# Fitting a minibinder to the helical face of FlgN

A helical surface that mixes exposed hydrocarbon with charged and amide groups poses a sorting problem: a binder has to cover the greasy patches without depriving the polar groups of water or a partner. The target here, the flagellar protein FlgN from Bdellovibrionales, offers such a surface. Every structure and every effect on binding below is computed, not measured.

Target sequence: MGNQDLYEELLQSLEGLVKVYRSVLRVVRQEKEILISADLDELNENNRAKERMLHEVKKREEERLAIVQRILQQEGLPPEKNRLLDLATHFGGERGERLRNYHSVLELLVKRVKKLNLQNESLVQAALHRITGAMEALRDTLKEKNTYQKKGGMAQAPTASGHFVSREA

Starting binder: MAREIKKILLKKYYLQAVNNFPGDLAEGKKTPEEARKDFLKRKKEIFEKFKDMEEEDFKELDELTKDYDE

Modelled complex:
Amino acid sequence: MGNQDLYEELLQSLEGLVKVYRSVLRVVRQEKEILISADLDELNENNRAKERMLHEVKKREEERLAIVQRILQQEGLPPEKNRLLDLATHFGGERGERLRNYHSVLELLVKRVKKLNLQNESLVQAALHRITGAMEALRDTLKEKNTYQKKGGMAQAPTASGHFVSREA
Amino acid sequence: MAREIKKILLKKYYLQAVNNFPGDLAEGKKTPEEARKDFLKRKKEIFEKFKDMEEEDFKELDELTKDYDE
Repeated sequence: MGNQDLYEELLQSLEGLVKVYRSVLRVVRQEKEILISADLDELNENNRAKERMLHEVKKREEERLAIVQRILQQEGLPPEKNRLLDLATHFGGERGERLRNYHSVLELLVKRVKKLNLQNESLVQAALHRITGAMEALRDTLKEKNTYQKKGGMAQAPTASGHFVSREA
Repeated sequence: MAREIKKILLKKYYLQAVNNFPGDLAEGKKTPEEARKDFLKRKKEIFEKFKDMEEEDFKELDELTKDYDE
């Protein structure tokens, strides 16, 4: 039953990983557009989609590693020789070449995901600074009004009391 | 409103950390232990960048990333 072709199980696992990484790439590309448009509902939906895809990647990576460990045990190879290219060299021939092809595709997809994530990280950071700056300007305006009104006999400047705990650095 | 937007953007920032380590596992360049260490380092860097973040925001982010804290 099944265990006699762990190589085929590995190929199916790798194909699943390629499909999931392409989905991640799609979500990360959409993320860039959504960050530019600043649509809050779309940002939330994109976060949920990204989280789901990343969880799926983790699950499938763990499944692949488990299959690889079973192959290493079956082949009498050390458990630390678990890299896809190491297995490709071990199998050789057509089987080795197919593993090298999957490695190349996965490496490209991962590289593209990492690059887009860094670009999106810069967009997220810029958006956070803009929002933080706007909130500080609004608070500074309210503090000036409260200070001016307090000098004129009206109540309350915001203080460093517990009500502004979030702003202590 | 601005607090909600900040939380959504901060969640995106932490999801960046998760993206940075699954690819290294796929290529066999890192063990799960090494990937976990890199993730925790990235999480610490994000925390330092946003020191004014409230503890409640960190609790939410910790919940989202606890599968990677193991």

The 70-residue binder lays its first helix along the site, with its second and third helices adding contacts at the sides. Each trial swaps one or two binder residues in the reference, meaning the best design so far.

## Trial 1: K12F

Binder K12 lies against target L43 and V124, forms a salt bridge with E31 and hydrogen-bonds to N46 and N47. With phenylalanine here, predicted binding is much stronger, and this design becomes the reference. The ring packs against target E31, N120, E121 and V124. Covering this partly nonpolar spot is probably worth more than lysine's polar bonds, which come at the cost of stripping water from a charge.

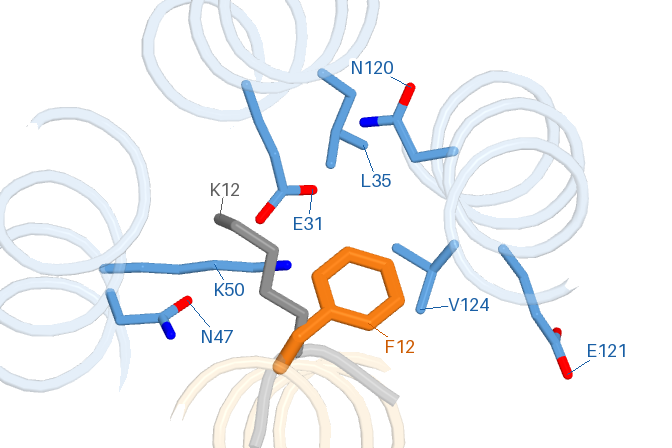
K12F near target E31, N120, E121 and V124, with the old side chain gray, the new one orange and target residues blue. Dashes in these pictures mark polar contacts in a single prediction; some don't hold up in repeat predictions, and the text doesn't count them.

## Trial 2: N19S

Binder N19 rests on target L54. Shortening it to serine is predicted to be tolerated, with no real gain, so the reference stands. Serine still touches L54 and hydrogen-bonds to target N117, suggesting that a smaller polar group serves about equally well.

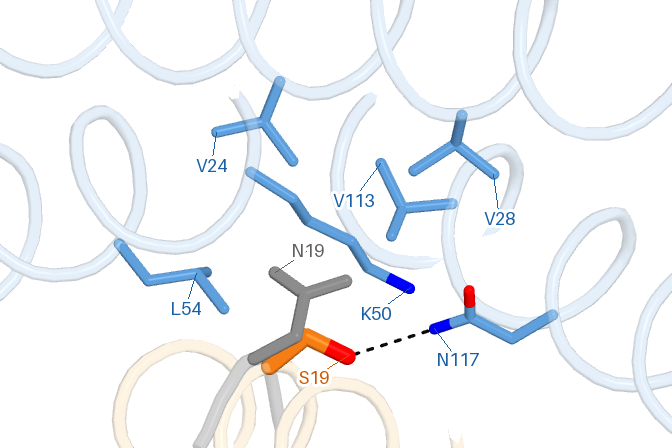
N19S among target L54, V113 and N117.

## Trial 3: P22I

Binder P22 contacts target V57. The isoleucine variant scores below the reference and is dropped. The binder adopts a different pose, with I22 far away against target I131 and M135. Isoleucine may fit the original spot poorly, though contacts in a new pose cannot establish why.

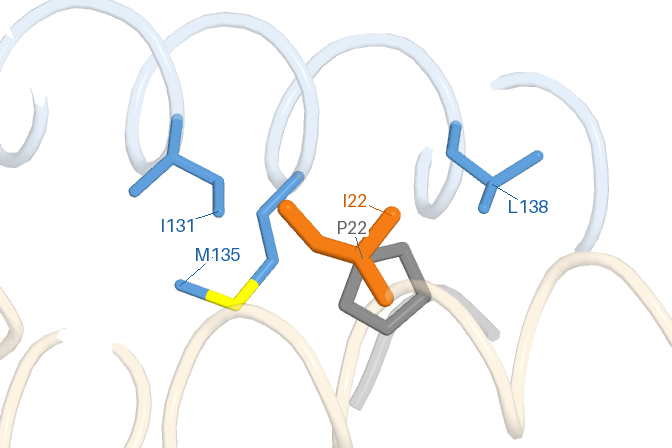
P22I near target I131 and M135, with the old binder laid onto the new pose.

## Trial 4: G23Q and K49H

Binder G23 only grazes target Y21 and V110, while K49, on the second helix, leans on target L128. Together the swaps give a far poorer predicted binder, and neither is kept. Q23 presses against target V110, V113 and K114, H49 finds no lasting partner, and the pose shifts, taking binder F12 off target N120 and E121. Crowding where glycine sat is plausible, but the two effects cannot be separated.

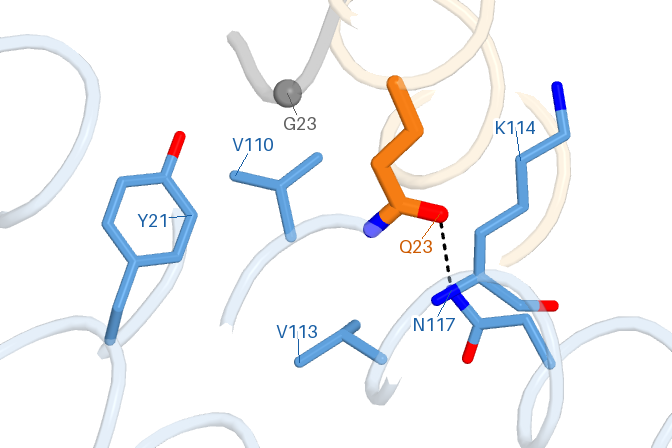
G23Q beside target Y21, V110, V113 and K114.

## Trial 5: D67A

Binder D67, on the third helix, sits against target K58. Alanine leaves predicted binding essentially unchanged, and aspartate stays. A67 still touches K58, so the negative charge seems to contribute little here.

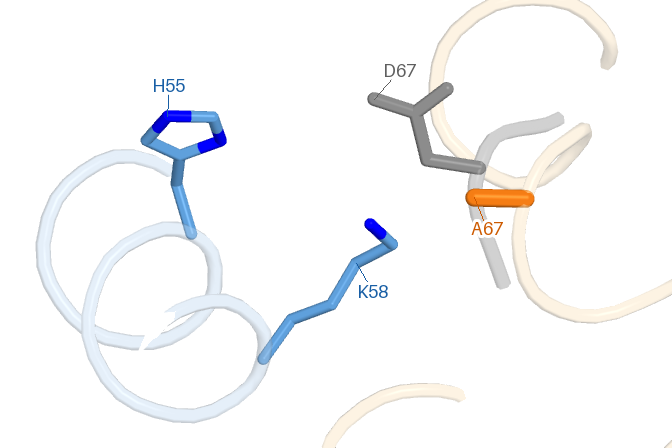
D67A next to target H55 and K58.

## Trial 6: F12V

Binder F12 spans target E31, N120, E121 and V124. Valine scores level with the reference, which keeps phenylalanine. The smaller side chain contacts target L43 and V124. Nonpolar contact with V124, common to both, appears to matter more than an aromatic ring.

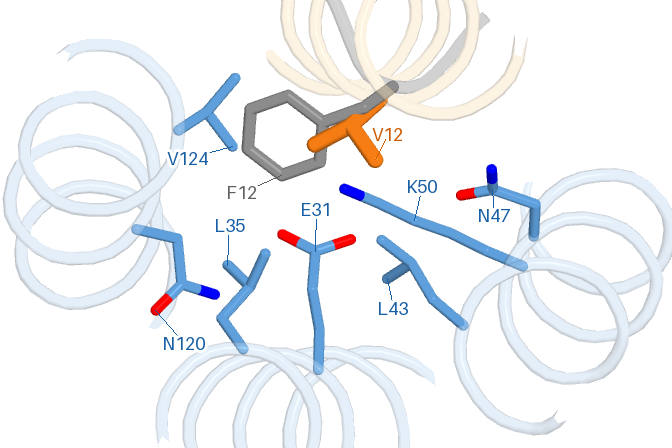
F12V near target E31, L43 and V124.

## Trial 7: I5E

Binder I5 lies between target L40 and I131. Glutamate is predicted to be tolerated, but does not displace the reference. It keeps the L40 contact and loses I131, while binder N20 gains a hydrogen bond to target N117. Near the start of the helix, the carboxylate may be able to stay in water.

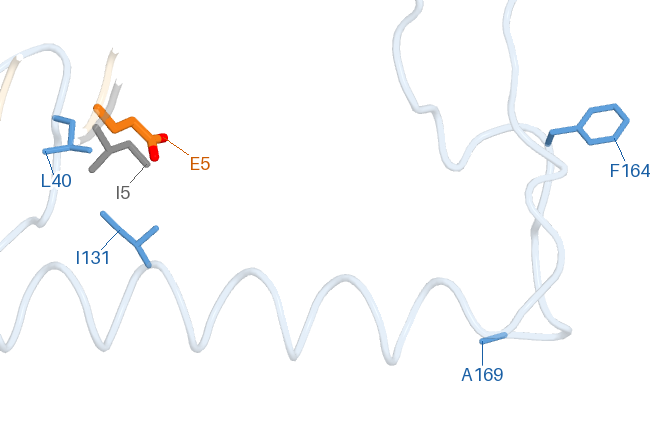
I5E beside target L40 and I131.

## Trial 8: L15I

Binder L15 nestles among target N47, K50, E51 and L54. On swapping it for isoleucine, the modelled interaction gets weaker, so leucine remains. I15 retains the other contacts but misses L54. The two are isomers, which points to shape: leucine branches farther from the backbone, and that probably lets it reach L54.

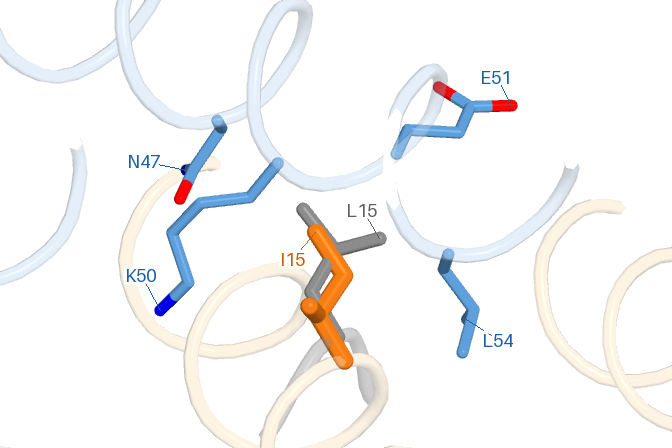
L15I among target N47, K50, E51 and L54.

## Trial 9: N19Q

The reference still has binder N19 against target L54. Glutamine makes little difference to predicted binding and is not adopted. It keeps L54, reaches target V24 and V113, and hydrogen-bonds to N117. Taken with serine, this suggests that the position accepts polar side chains of several lengths without rewarding extra contact.

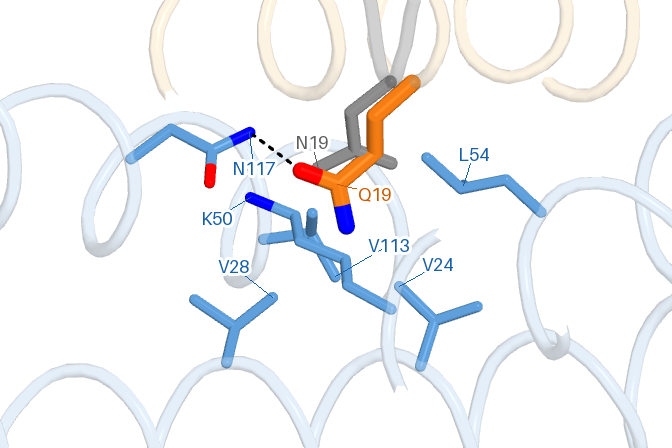
N19Q among target V24, L54, V113 and N117.

## Trial 10: F50N

Binder F50, on the second helix, covers target L128. Asparagine is predicted to be damaging and is discarded. N50 makes no persistent contact with the target, and neighbouring K49 also leaves L128. A short amide is probably a poor substitute for a ring in shielding that leucine.

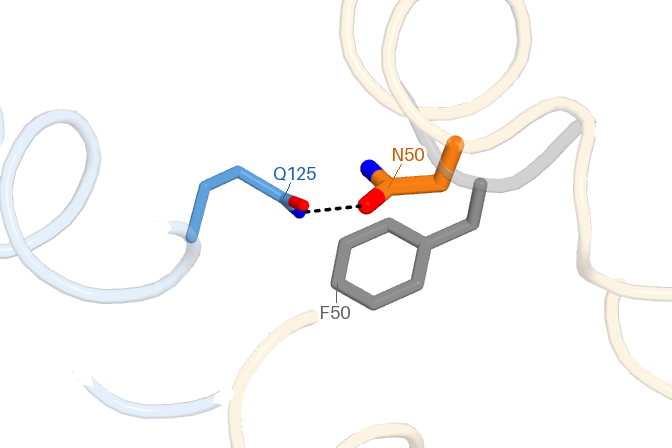
F50N near target Q125, with the old binder laid onto the new pose.

## Trial 11: E27K

Binder E27 touches target V110 and forms a salt bridge with K114. With the charge reversed, predicted binding is far weaker, and the reference holds. The variant cannot be placed on the target with confidence, so there are no new contacts to interpret. Repulsion from target K114, and perhaps nearby K111, is the likely cause.

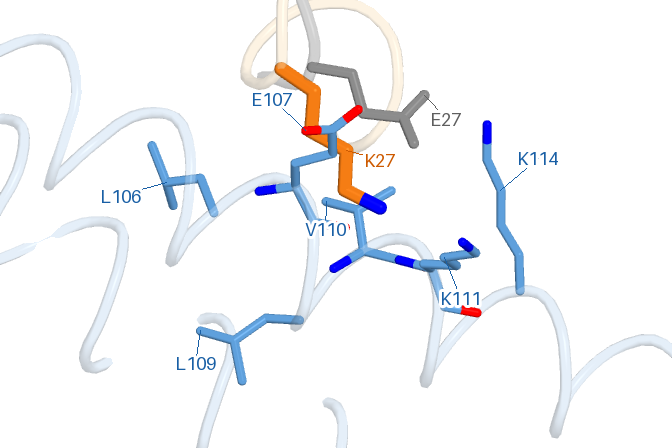
E27K near target V110, K111 and K114, with the variant laid onto the earlier design's pose.

## Trial 12: L64M

Binder L64, on the third helix, rests against target E51. Methionine scores above the reference and is carried forward alongside F12. It touches the same glutamate, so its own contacts do not explain the gain. Elsewhere, binder Q16 acquires hydrogen bonds to target K50 and E121, and N19 gains one to N117. The more flexible side chain may let the first helix settle differently.

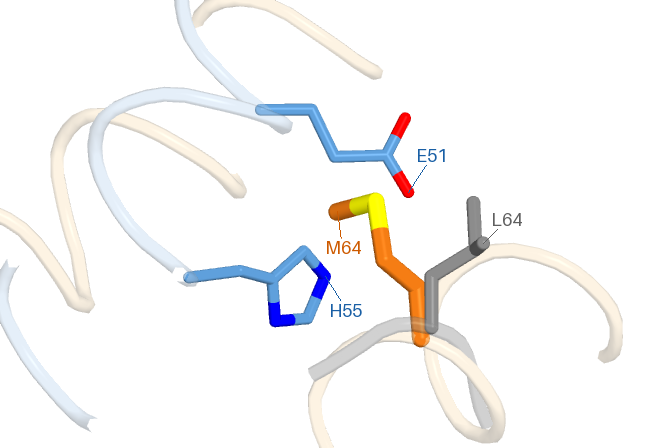
L64M beside target E51 and H55.

## Trial 13: N19M

Binder N19 now contacts target L54 and hydrogen-bonds to N117. Methionine makes a poorer predicted binder, so asparagine is retained. M19 spreads across target V24, V28, K50, L54 and V113, yet the bond to N117 disappears, as does the one from binder Q16 to target K50. Serine and glutamine both bonded to N117, which suggests that a polar partner for it outweighs broader packing.

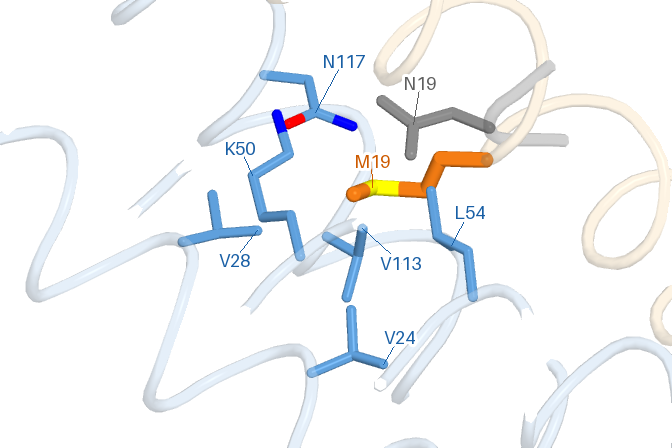
N19M among target V24, V28, L54, V113 and N117.

## Trial 14: F12Q

Binder F12 still packs against target E31, N120, E121 and V124. With glutamine, the modelled interaction gets much weaker, and the swap is rejected. Q12 hydrogen-bonds to target E31 and touches L43, N47 and V124, but the pose shifts and binder Q16 loses its hydrogen bonds to the target. As with the original lysine, bonding to E31 apparently cannot repay the cost of a polar group in this spot.

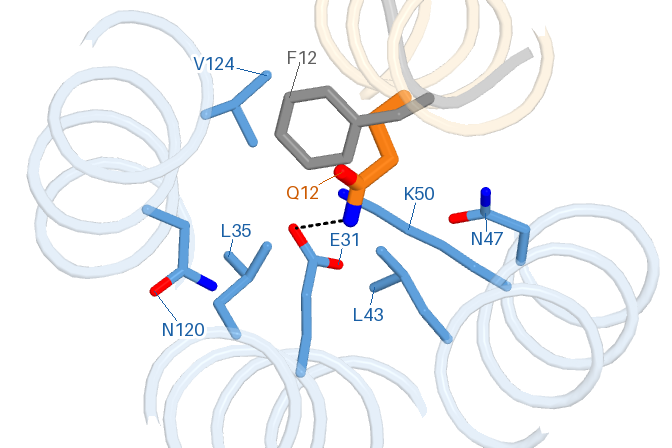
F12Q near target E31, L43, N47 and V124.

## Trial 15: F12L and N19L

These swaps replace both the binder's ring at target V124 and its amide at target L54 and N117. The pair scores far below the reference, which is unchanged. The binder takes another pose, with L12 on target L35 and V124, and L19 displaced to L40 and I131. Losing the polar group at 19 would fit the methionine result, but neither leucine is tested alone, so either could be responsible.

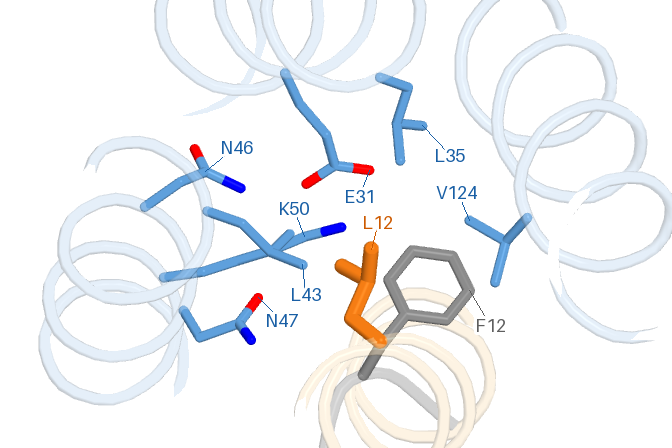
F12L near target L35, N47 and V124.

## Trial 16: I8V and P22Y

Binder I8 packs on target L40, L43 and N44, with a backbone hydrogen bond to N47, while P22 in this reference touches target K58 and E61. The combination is predicted to be advantageous, and both swaps enter the reference. V8 preserves isoleucine's contacts. Y22 lies across target V57, K58 and E61, and its backbone hydrogen-bonds to target Y21. A flat ring may suit this surface where branched isoleucine did not, although the gain belongs to the pair.

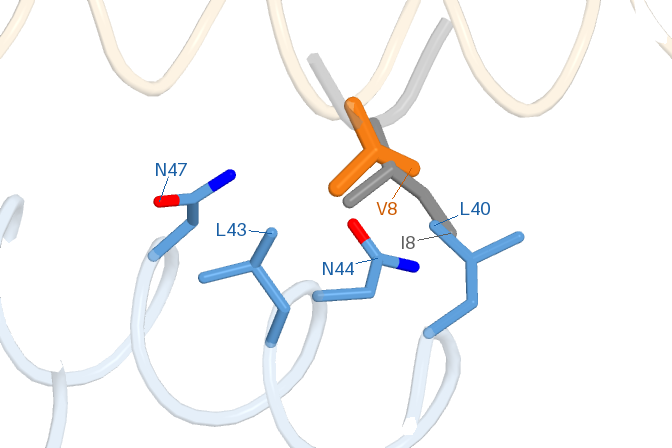
I8V among target L40, L43, N44 and N47.

## Trial 17: F12I

Binder F12 retains its contacts with target E31, N120, E121 and V124. Predicted binding is about the same with isoleucine, and phenylalanine stays. Like valine, I12 packs on target L43 and V124, supporting the idea that nonpolar character matters more here than size.

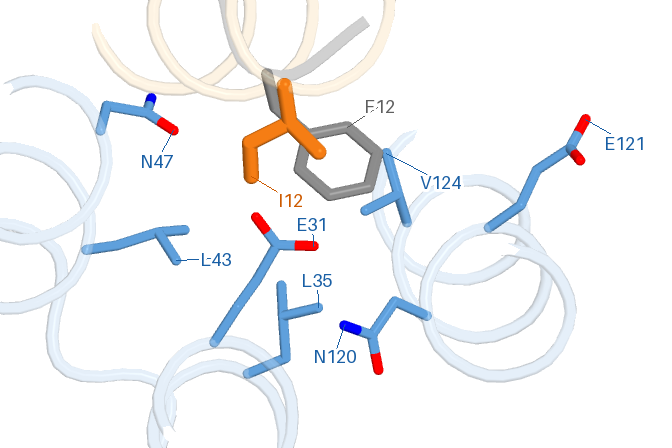
F12I near target L43, N120, E121 and V124.

## The best design

The best design comes from trial 16 and carries I8V, K12F, P22Y and L64M. Its predicted binding is much stronger than that of the starting binder, and its interface is modelled with confidence.

Final binder: MAREIKKVLLKFYYLQAVNNFYGDLAEGKKTPEEARKDFLKRKKEIFEKFKDMEEEDFKELDEMTKDYDE

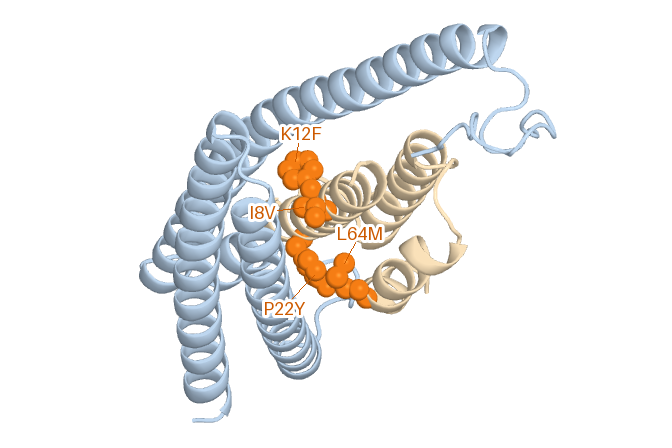
The whole final complex, with the target pale blue, the binder pale orange and side chains that differ from the start as orange spheres.

## What this target wants

The predictions favor a nonpolar stripe along the binder's first helix. Position 12, over target V124, does well with phenylalanine, valine or isoleucine and much worse with lysine or glutamine. Leucine at 15 reaches target L54, and phenylalanine at 50 supports the stripe by covering target L128. Valine at 8, facing target L40 and L43, and tyrosine at 22, over V57, K58 and E61, are favored as a pair. Methionine is preferred to leucine at 64, beside target E51.

Polar groups have their places too. The predictions favor a hydrogen-bonding side chain at binder position 19, near target N117, and glutamate at 27, opposite target K114. Binder positions 5 and 67 appear more forgiving. The swaps to avoid are polar residues at 12 or 50, isoleucine at 15 or 22, methionine at 19 and a positive charge at 27, along with the combinations G23Q with K49H and F12L with N19L.